# Changing a minibinder against an LprI-like domain

The target is a lysozyme inhibitor LprI-like N-terminal domain-containing protein from Cyanophyceae.

Target sequence: MKRQLLFSLTIILTVLENCFSPGYANSISTVKRQSQQIAQSQVNCNNPRGDVEVRACIRLRYEAADQRLNQVYQQIIPTLSSEEKALLVEAQRGWIQLRDNNCEFEVYRSRGGTGHRGFLNECLERMTKQRTAELENYLQQR

Starting minibinder: NPLQILLPYMRQFMDELFQEIVNIDHDADDDDDDDSREEIKELEEILDALQKLYRKIQRQAYQ

The two are predicted to dock like this:
């Protein structure tokens, strides 16, 4: 395992062990700094080279959709009363469980195959974009 | 609140693991490089497990 992975793993394990300890803010700053040094993508998703890059690009699309959903959610939350927030929090938790179970069901027959993780991430991306559109409609109506 | 703090660290580690997988794939000279393929397979399995754990924690972290 390369030094950077070992160093990153050590930081994550240290954070998990010190999650409830003084000095937690220093651990967060260290991880962010190392992330910026490593985070440049080596993959051109307009022209992926081989199956590893194709799977990587499908994962990146889901991660982008997930980040966008969280952004829209964070825009809605401060506009809500306490009662409205409680309802949305529970709806979102239920929706995540629905998404995850639905996508595992949808792609179940691909288990054990090399396409499985790609199909899973494509389903996760699709459902996450649909939920984002629903939340954007709520935000627009406010 | 501790769960919301953990998620960025998990994301960062998964991104670094993803980048290592791509680097190994790019450095492979030949389709017959069985050591690189086995390493990629092992790392992708770890990444899949971490992604699943991440989604479980994400669900619990909503506030």
């Amino acid at each position: 395992m390369k030094r950077q992975l070992l160093f990153s793993l050590t930081i994550i394990l240290t954070v998990l062990e010190n999650c409830f300890s003084p000095g937690y803010a220093n651990s967060i700053s260290t991880v962010k700094r190392q992330s910026q040094q490593i985070a440049q993508s080596q993959v051109n998703c307009n022209n992926p080279r081989g199956d590893v890059e194709v799977r990587a690009c499908i994962r990146l699309r889901y991660e982008a959709a997930d980040q966008r959903l969280n952004q829209v959610y964070q825009q809605i939350i401060p506009t809500l009363s306490s009662e409205e927030k409680a309802l949305l929090v529970e709806a979102q938790r239920g929706w995540i469980q629905l998404r995850d179970n639905n996508c595992e069901f949808e792609v179940y027959r691909s288990r054990g195959g090399t396409g499985h993780r790609g199909f899973l991430n494509e389903c996760l991306e699709r459902m996450t974009k649909q939920r984002t559109a629903e939340l954007e409609n709520y935000l627009q109506q406010r | 609140n501790p769960l919301q703090i953990l998620l960025p660290y998990m994301r960062q580690f998964m991104d670094e693991l993803f980048q290592e997988i791509v680097n190994i794939d790019h450095d492979a000279d030949d389709d017959d490089d069985d050591d690189s393929r086995e390493e990629i397979k092992e790392l992708e399995e770890i990444l899949d497990a971490l992604q699943k754990l991440y989604r479980k924690i994400q669900r619990q972290a909503y506030q």

All structures and binding outcomes here are computed predictions, and none has been checked by experiment.

## Round 1: E20W

E20W, in the binder's first helix, is predicted to leave binding about the same. The glutamate rests against target K2, whereas the tryptophan finds no lasting partner. Elsewhere, binder F18 gains contact with target A39, and binder R59 loses a hydrogen bond to the backbone of target R93. The K2 contact appears dispensable, and the starting design stays.

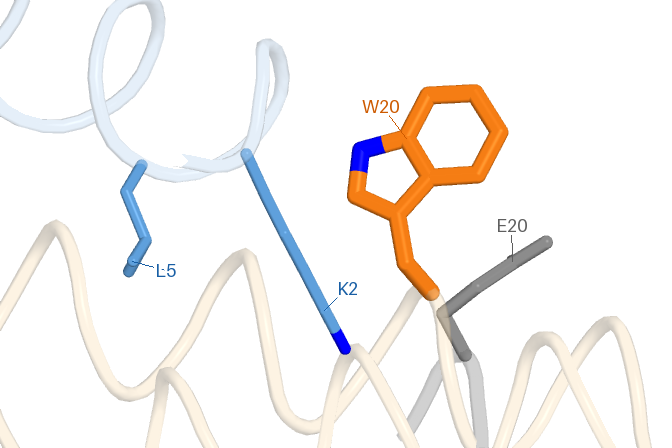
E20W near target K2 and L5, with the old side chain in gray, the new one in orange and target residues in blue. These views use one predicted model apiece and draw its polar contacts as dashes; the text goes by what most predictions agree on, which may be fewer bonds.

## Round 2: E16D

Shortening binder E16 to aspartate is predicted to be tolerated, with no real gain. This first-helix glutamate hydrogen-bonds to target S8, which the aspartate, with the same charge but less reach, only grazes. Binder R59 again loses its bond to the backbone of target R93. Neither bond seems essential, and the change is not kept.

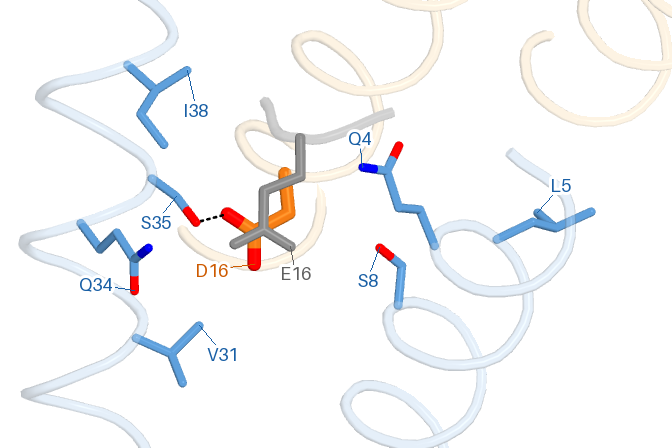
E16D with target S8 and nearby residues, including L5, V31 and S35.

## Round 3: D25Y

D25Y, in the first helix, is predicted to strengthen binding. The aspartate lies against target V52, close to the acidic D51 and E53. Tyrosine keeps the V52 contact, extends across E53 and hydrogen-bonds to the backbone of target R49. Binder R37 also gains a salt bridge with target D51.

The likely advantage is that a neutral ring covers more surface, still offers a hydrogen-bonding hydroxyl and removes a negative charge from an acidic neighborhood. The D25Y variant becomes the best design so far.

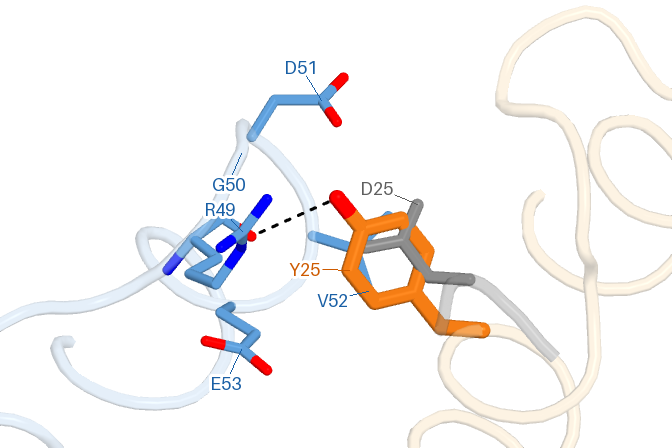
D25Y beside the target stretch from R49 to E53.

## Round 4: Q19R and Q51R

Together, Q19R and Q51R are predicted to weaken binding severely. In the best design so far, binder Q19 in the first helix only skims target S35, I38 and A39. Binder Q51, in the second helix, hydrogen-bonds to target R59 and N121 and leans on target Y62.

The variant cannot be placed reliably on the target, so its contacts are unknown. An arginine at 51 could be repelled by target R59 and R117, but Q19R may also contribute. Both changes are dropped.

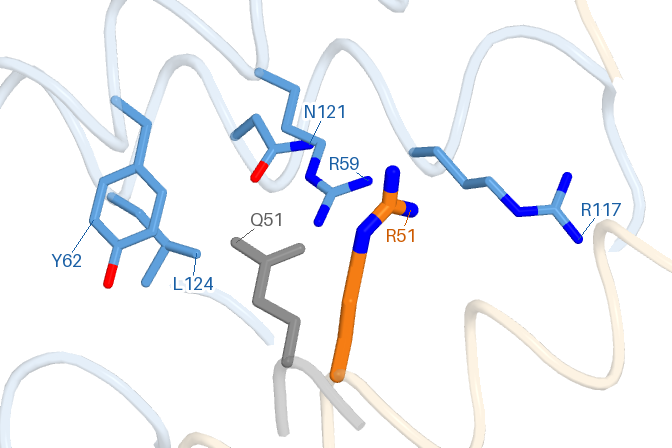
Q51R with target R59, Y62, R117, N121 and L124.

## Round 5: Y25R and L47F

With Y25R and L47F, the modelled interface deteriorates sharply, and no dependable binding arrangement emerges. Y25R removes the ring that covers target V52 and E53 and the hydroxyl available to the R49 backbone. L47F puts a bulkier, stiffer side chain where the second helix meets target R59. Lost packing or crowding could each be responsible, and the binder keeps Y25 and L47.

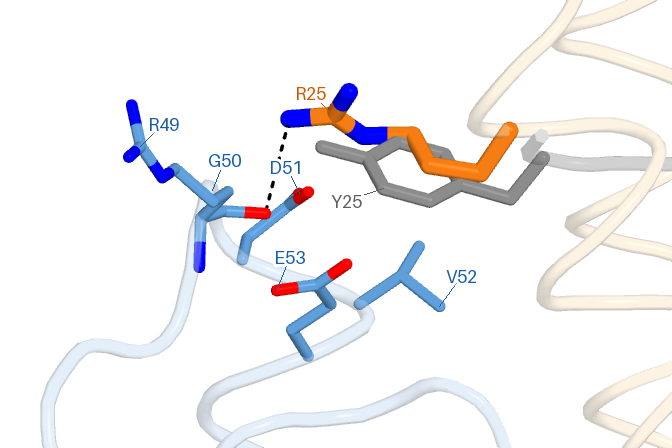
Y25R alongside target R49, G50, D51, V52 and E53.

## Round 6: R59Q

The predicted effect of R59Q, late in the binder's second helix, is neutral. Like arginine, glutamine hydrogen-bonds to target Q97 and the R93 backbone and lies against R93 and I96. Packing against Q97 is lost, as is the salt bridge from binder R11 to target D66. A neutral polar side chain apparently does most of the same work, but it brings no gain and is not adopted.

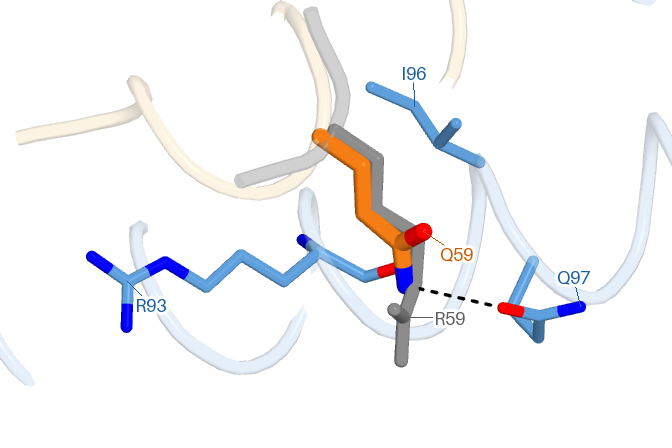
R59Q facing target R93, I96 and Q97.

## Round 7: Q12Y and Q51H

The variant carrying Q12Y and Q51H is predicted to bind worse. In the first helix, tyrosine makes firmer contact with target V31 than binder Q12 does. In the second, histidine keeps the contact with target Y62 but loses glutamine's hydrogen bonds to target R59 and N121. Binder R11 also loses its salt bridge to target D66 and sits near the like-charged target R59.

The polar losses may outweigh the added packing, though the two changes cannot be judged separately. Neither is retained.

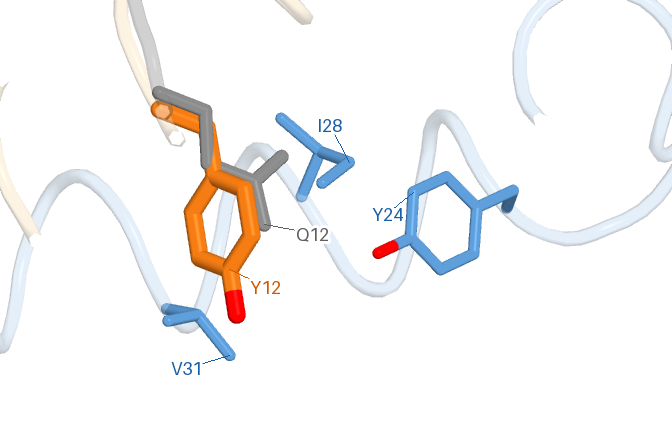
Q12Y near target Y24, I28 and V31.

## Round 8: I21P and H26F

Combining I21P and H26F in the first helix has a strongly negative predicted effect. Position 21 only brushes target V52 with either residue, but proline lacks the backbone NH that a helix needs. Binder H26 hydrogen-bonds to target E53 and the Q42 backbone, while phenylalanine merely rests against target R49 and E53.

Neighboring binder Y25 loses both its bond to the R49 backbone and its contact with E53. A distorted helix and missing hydrogen bonds are both plausible causes, and the pair is discarded.

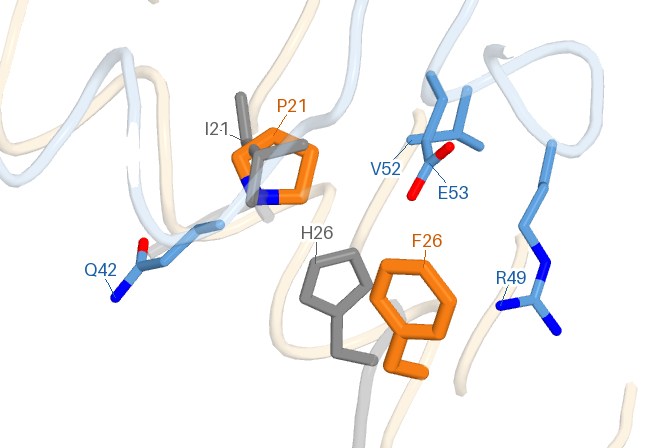
H26F and I21P with target Q42, R49, V52 and E53.

## Round 9: P8L and I46T

P8L with I46T makes little difference to predicted binding. Binder P8, in the first helix, has no regular partner, whereas leucine reaches target I28 and K32. In the second helix, threonine gives up the faint contact between binder I46 and target L5. Binder Q12 gains contact with target S35, but binder Y9 loses I28, so packing may simply be redistributed. Neither change is carried forward.

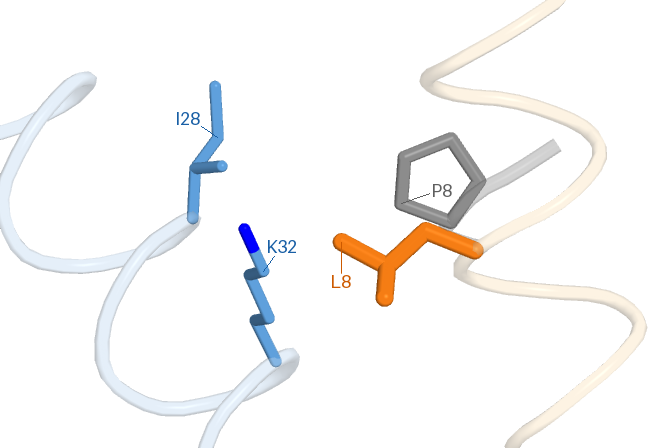
P8L next to target I28 and K32.

## Round 10: E20R

Reversing the charge at binder position 20 with E20R is predicted to be tolerated. In the best design so far, the glutamate only grazes target Q4, and arginine makes no persistent contact. Binder F13 loses contact with target I12 at no evident overall cost. Charge seems to matter little at this peripheral site, and E20 stays.

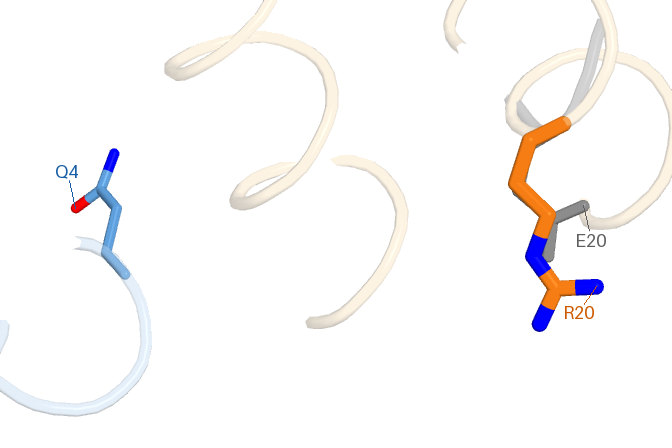
E20R in the vicinity of target Q4.

## Round 11: H26F and E45L

H26F paired with E45L is predicted to be damaging. Phenylalanine settles against target Q42, V43 and E53 but cannot make histidine's side-chain hydrogen bonds. Position 45, in the second helix, stays at the fringe of target R117, now without a complementary charge.

Binder Q19 gains hydrogen bonds to target Q42 and the A39 backbone, while binder E44 loses packing against R117 and binder R11 loses its bridge to target D66. Both variants containing H26F fare worse, which suggests that histidine's polarity matters, although neither isolates it. The changes are set aside.

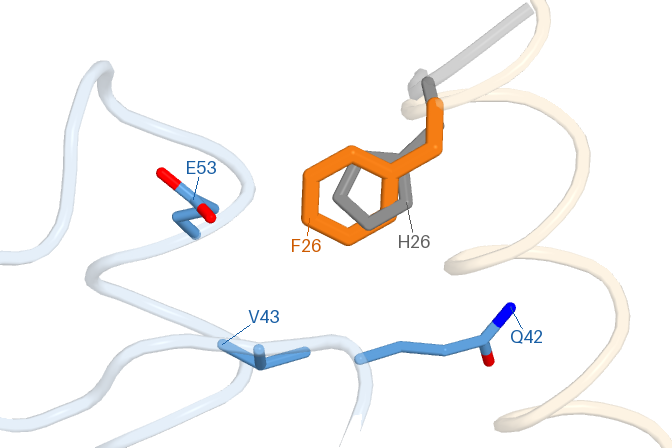
H26F against target Q42, V43 and E53.

## Round 12: E20Y

E20Y is predicted to weaken binding. The tyrosine loses glutamate's marginal contact with target Q4 and finds no stable replacement, while binder D15 gains contact with target S35. The contacts do not explain the decline, since tryptophan and arginine also lack partners here and are tolerated. The binder retains E20.

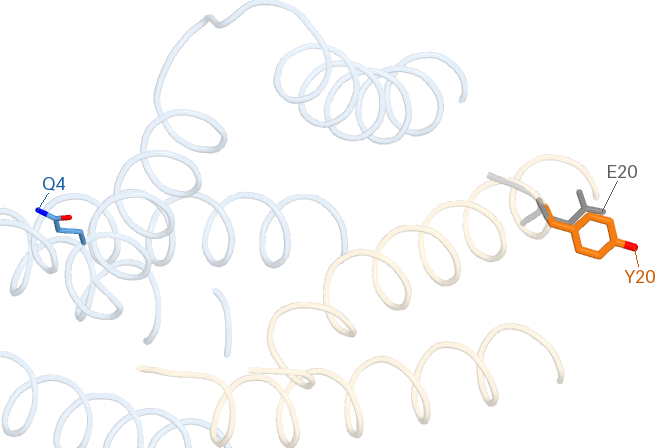
E20Y shown with target Q4.

## Round 13: I46L

The modelled interface is essentially as good with I46L as without it. Isoleucine and leucine are hydrophobic residues of the same size, and at this second-helix position each only just reaches target L5. Moving the side-chain branch apparently offers nothing, so I46 remains.

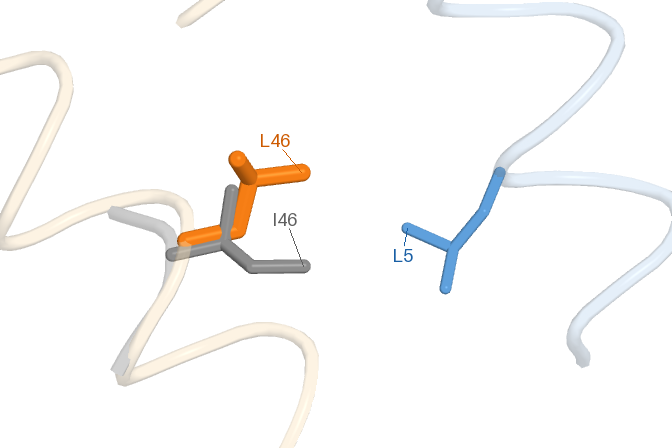
I46L near target L5.

## Round 14: E16D and I40D

A large loss of binding is predicted for E16D with I40D, and the variant has no trustworthy placement on the target. Before the changes, binder E16 is in slight contact with target S8 and V31, while binder I40, in the second helix, sits against target V52.

E16D alone is tolerated in the starting design, so suspicion falls on I40D. It replaces a hydrophobic partner for V52 with a charge near target D51 and E53, and aspartate also favors helices less. Neither change is kept.

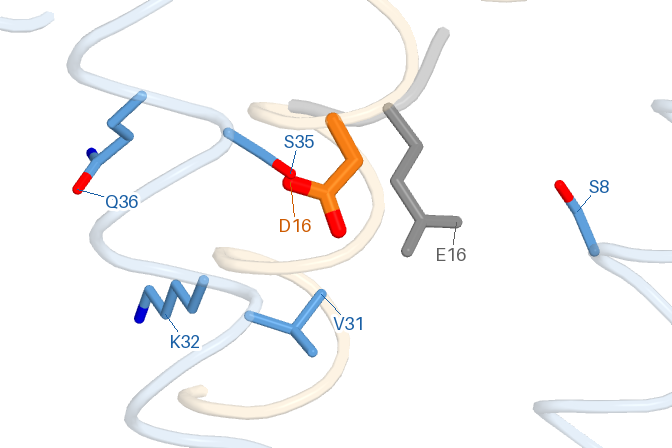
E16D, with the variant laid onto the earlier design's pose, near target S8, V31, K32, S35 and Q36.

## Round 15: Q63W

Q63W, at the binder's C-terminus, has a negative predicted effect. Glutamine loosely borders target Y73, I77, K85 and V89. Tryptophan hydrogen-bonds to Y73 through its backbone, which needs no particular side chain, and the large ring gains no steady packing. The contacts give no clear cause for the decline, and Q63 stays.

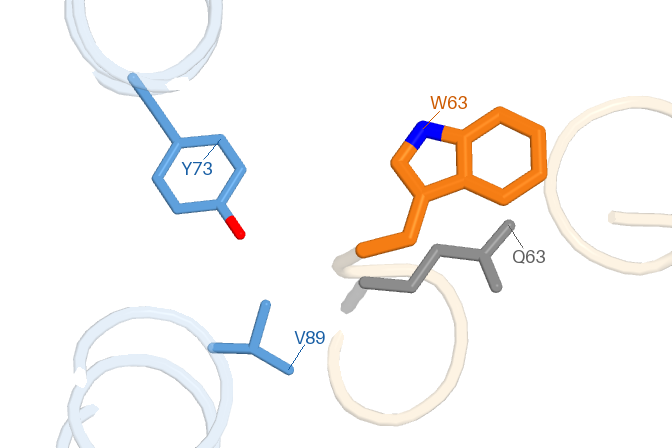
Q63W beside target Y73 and V89.

## Round 16: E45D and Y62I

With E45D and Y62I, the modelled interface improves. Binder E45 hardly reaches target R117, whereas the aspartate forms a salt bridge with it. In the C-terminal loop, binder Y62 hydrogen-bonds to target N70 and Q92 and rests against Y73, Q92 and I96. Isoleucine gives up those side-chain bonds but keeps the packing, extends it to target V89 and R93, and preserves the backbone hydrogen bond to R93.

A branched hydrophobic residue may fit this patch better, and the new salt bridge may help too, so neither change earns the credit alone. Although binder R11 loses its bridge to target D66, both changes join D25Y in the new best design so far.

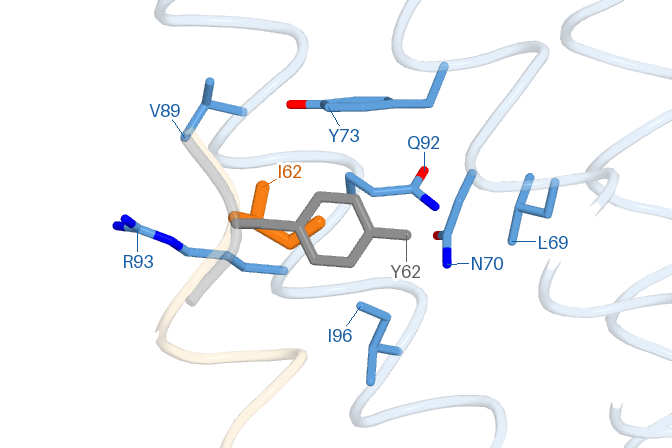
Y62I among target L69, N70, Y73, V89, Q92, R93 and I96.

## Round 17: N23L and R55M

The design with N23L and R55M is predicted to bind worse. Position 23, in the first helix, only skims target Q42 with either residue. In the second helix, methionine preserves binder R55's packing against target D100 and L124 and removes a positive charge near target R99, but forfeits the salt bridge to D100.

That loss is the likeliest cause, though N23L is not tested alone. Gains elsewhere, including a restored bridge from binder R11 to target D66, do not compensate, and the pair is dropped.

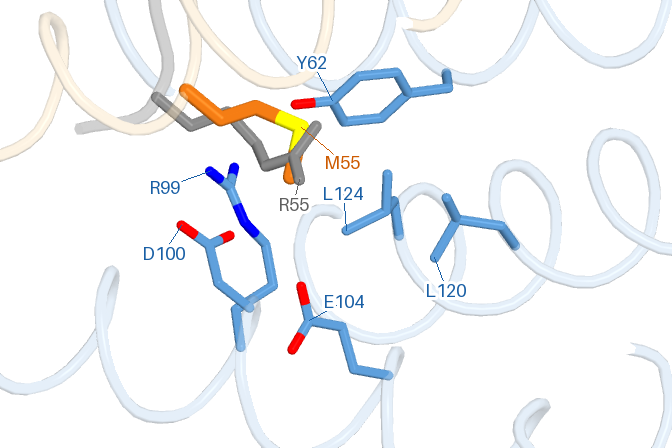
R55M surrounded by target Y62, R99, D100, E104, L120 and L124.

## Round 18: R59E

R59E leaves predicted binding roughly level despite reversing the charge. Glutamate keeps the hydrogen bond to target Q97 and the contacts with I96 and Q97. It no longer lies against target R93 but hydrogen-bonds to it through its own backbone. Binder I62 loses contact with target V89 and I96, while binder E39 gains target M1.

Arginine, glutamine and glutamate all bond to Q97, so reach and hydrogen bonding appear to matter more here than charge. The binder keeps R59.

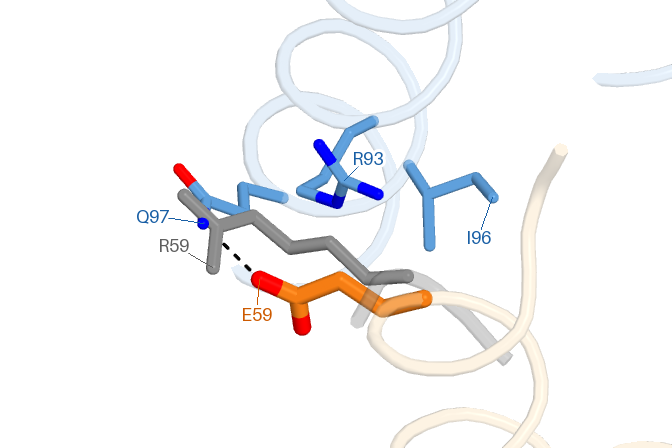
R59E with target R93, I96 and Q97.

## Round 19: L53A

L53A, in the binder's second helix, is predicted to be tolerated without improving binding. Neither leucine nor alanine makes sustained contact with the target, and both suit a helix, which probably explains the indifference. The change is not adopted.

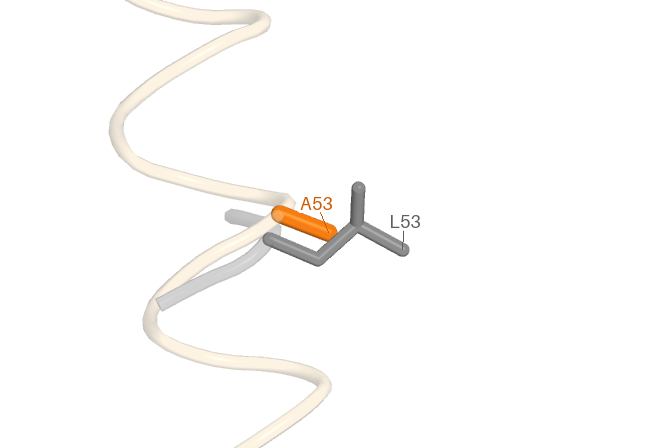
L53A, with no target residue close enough to be drawn.

## The final design

The best design overall comes from round 16 and carries D25Y, E45D and Y62I. It is predicted to bind far better than the starting design, with a confidently modelled interface.

Final sequence: NPLQILLPYMRQFMDELFQEIVNIYHDADDDDDDDSREEIKELEDILDALQKLYRKIQRQAIQ

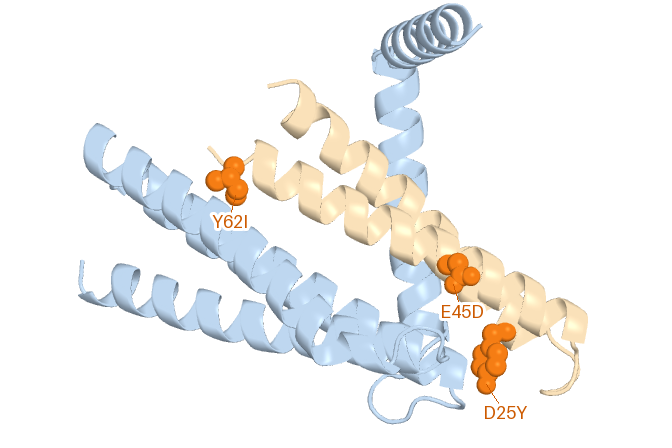
The final complex, with the target in pale blue, the binder in pale orange and the side chains that differ from the start as orange spheres.

## What this target wants from a binder

Around target V52 and E53, the predictions favor hydrophobic cover combined with hydrogen bonding. Tyrosine at binder position 25 has the clearest support, as the only improvement made by a lone change. Histidine at 26 bonds to target Q42 and E53, and isoleucine at 40 covers V52. Binder F18 and V22, never varied, add nonpolar contacts with target A39, V43, A56 and L60.

Along the second helix, the models favor matching the target's charges. Binder E44, D45 and D48 pair with target R117, with E44 also reaching target R55 and D48 reaching target R59. Binder L47 lies against that same R59, the neutral Q51 bonds to it and to N121, and binder R55 pairs with target D100. Toward the C-terminus, binder position 59 accepts a long polar side chain of either charge or none, and isoleucine at 62 suits the patch formed by target Y73, V89 and I96.

The predictions argue against proline at binder position 21, arginine at 25, phenylalanine at 26 or 47, aspartate at 40, arginine or histidine at 51, and methionine at 55, although each of these warnings rests on paired changes. Tyrosine at 20 and tryptophan at 63 are each unfavorable alone. The changes tried at peripheral positions 16, 20, 46 and 53 bring no predicted gain, so the models favor building on the central contacts while preserving their hydrogen bonds and salt bridges.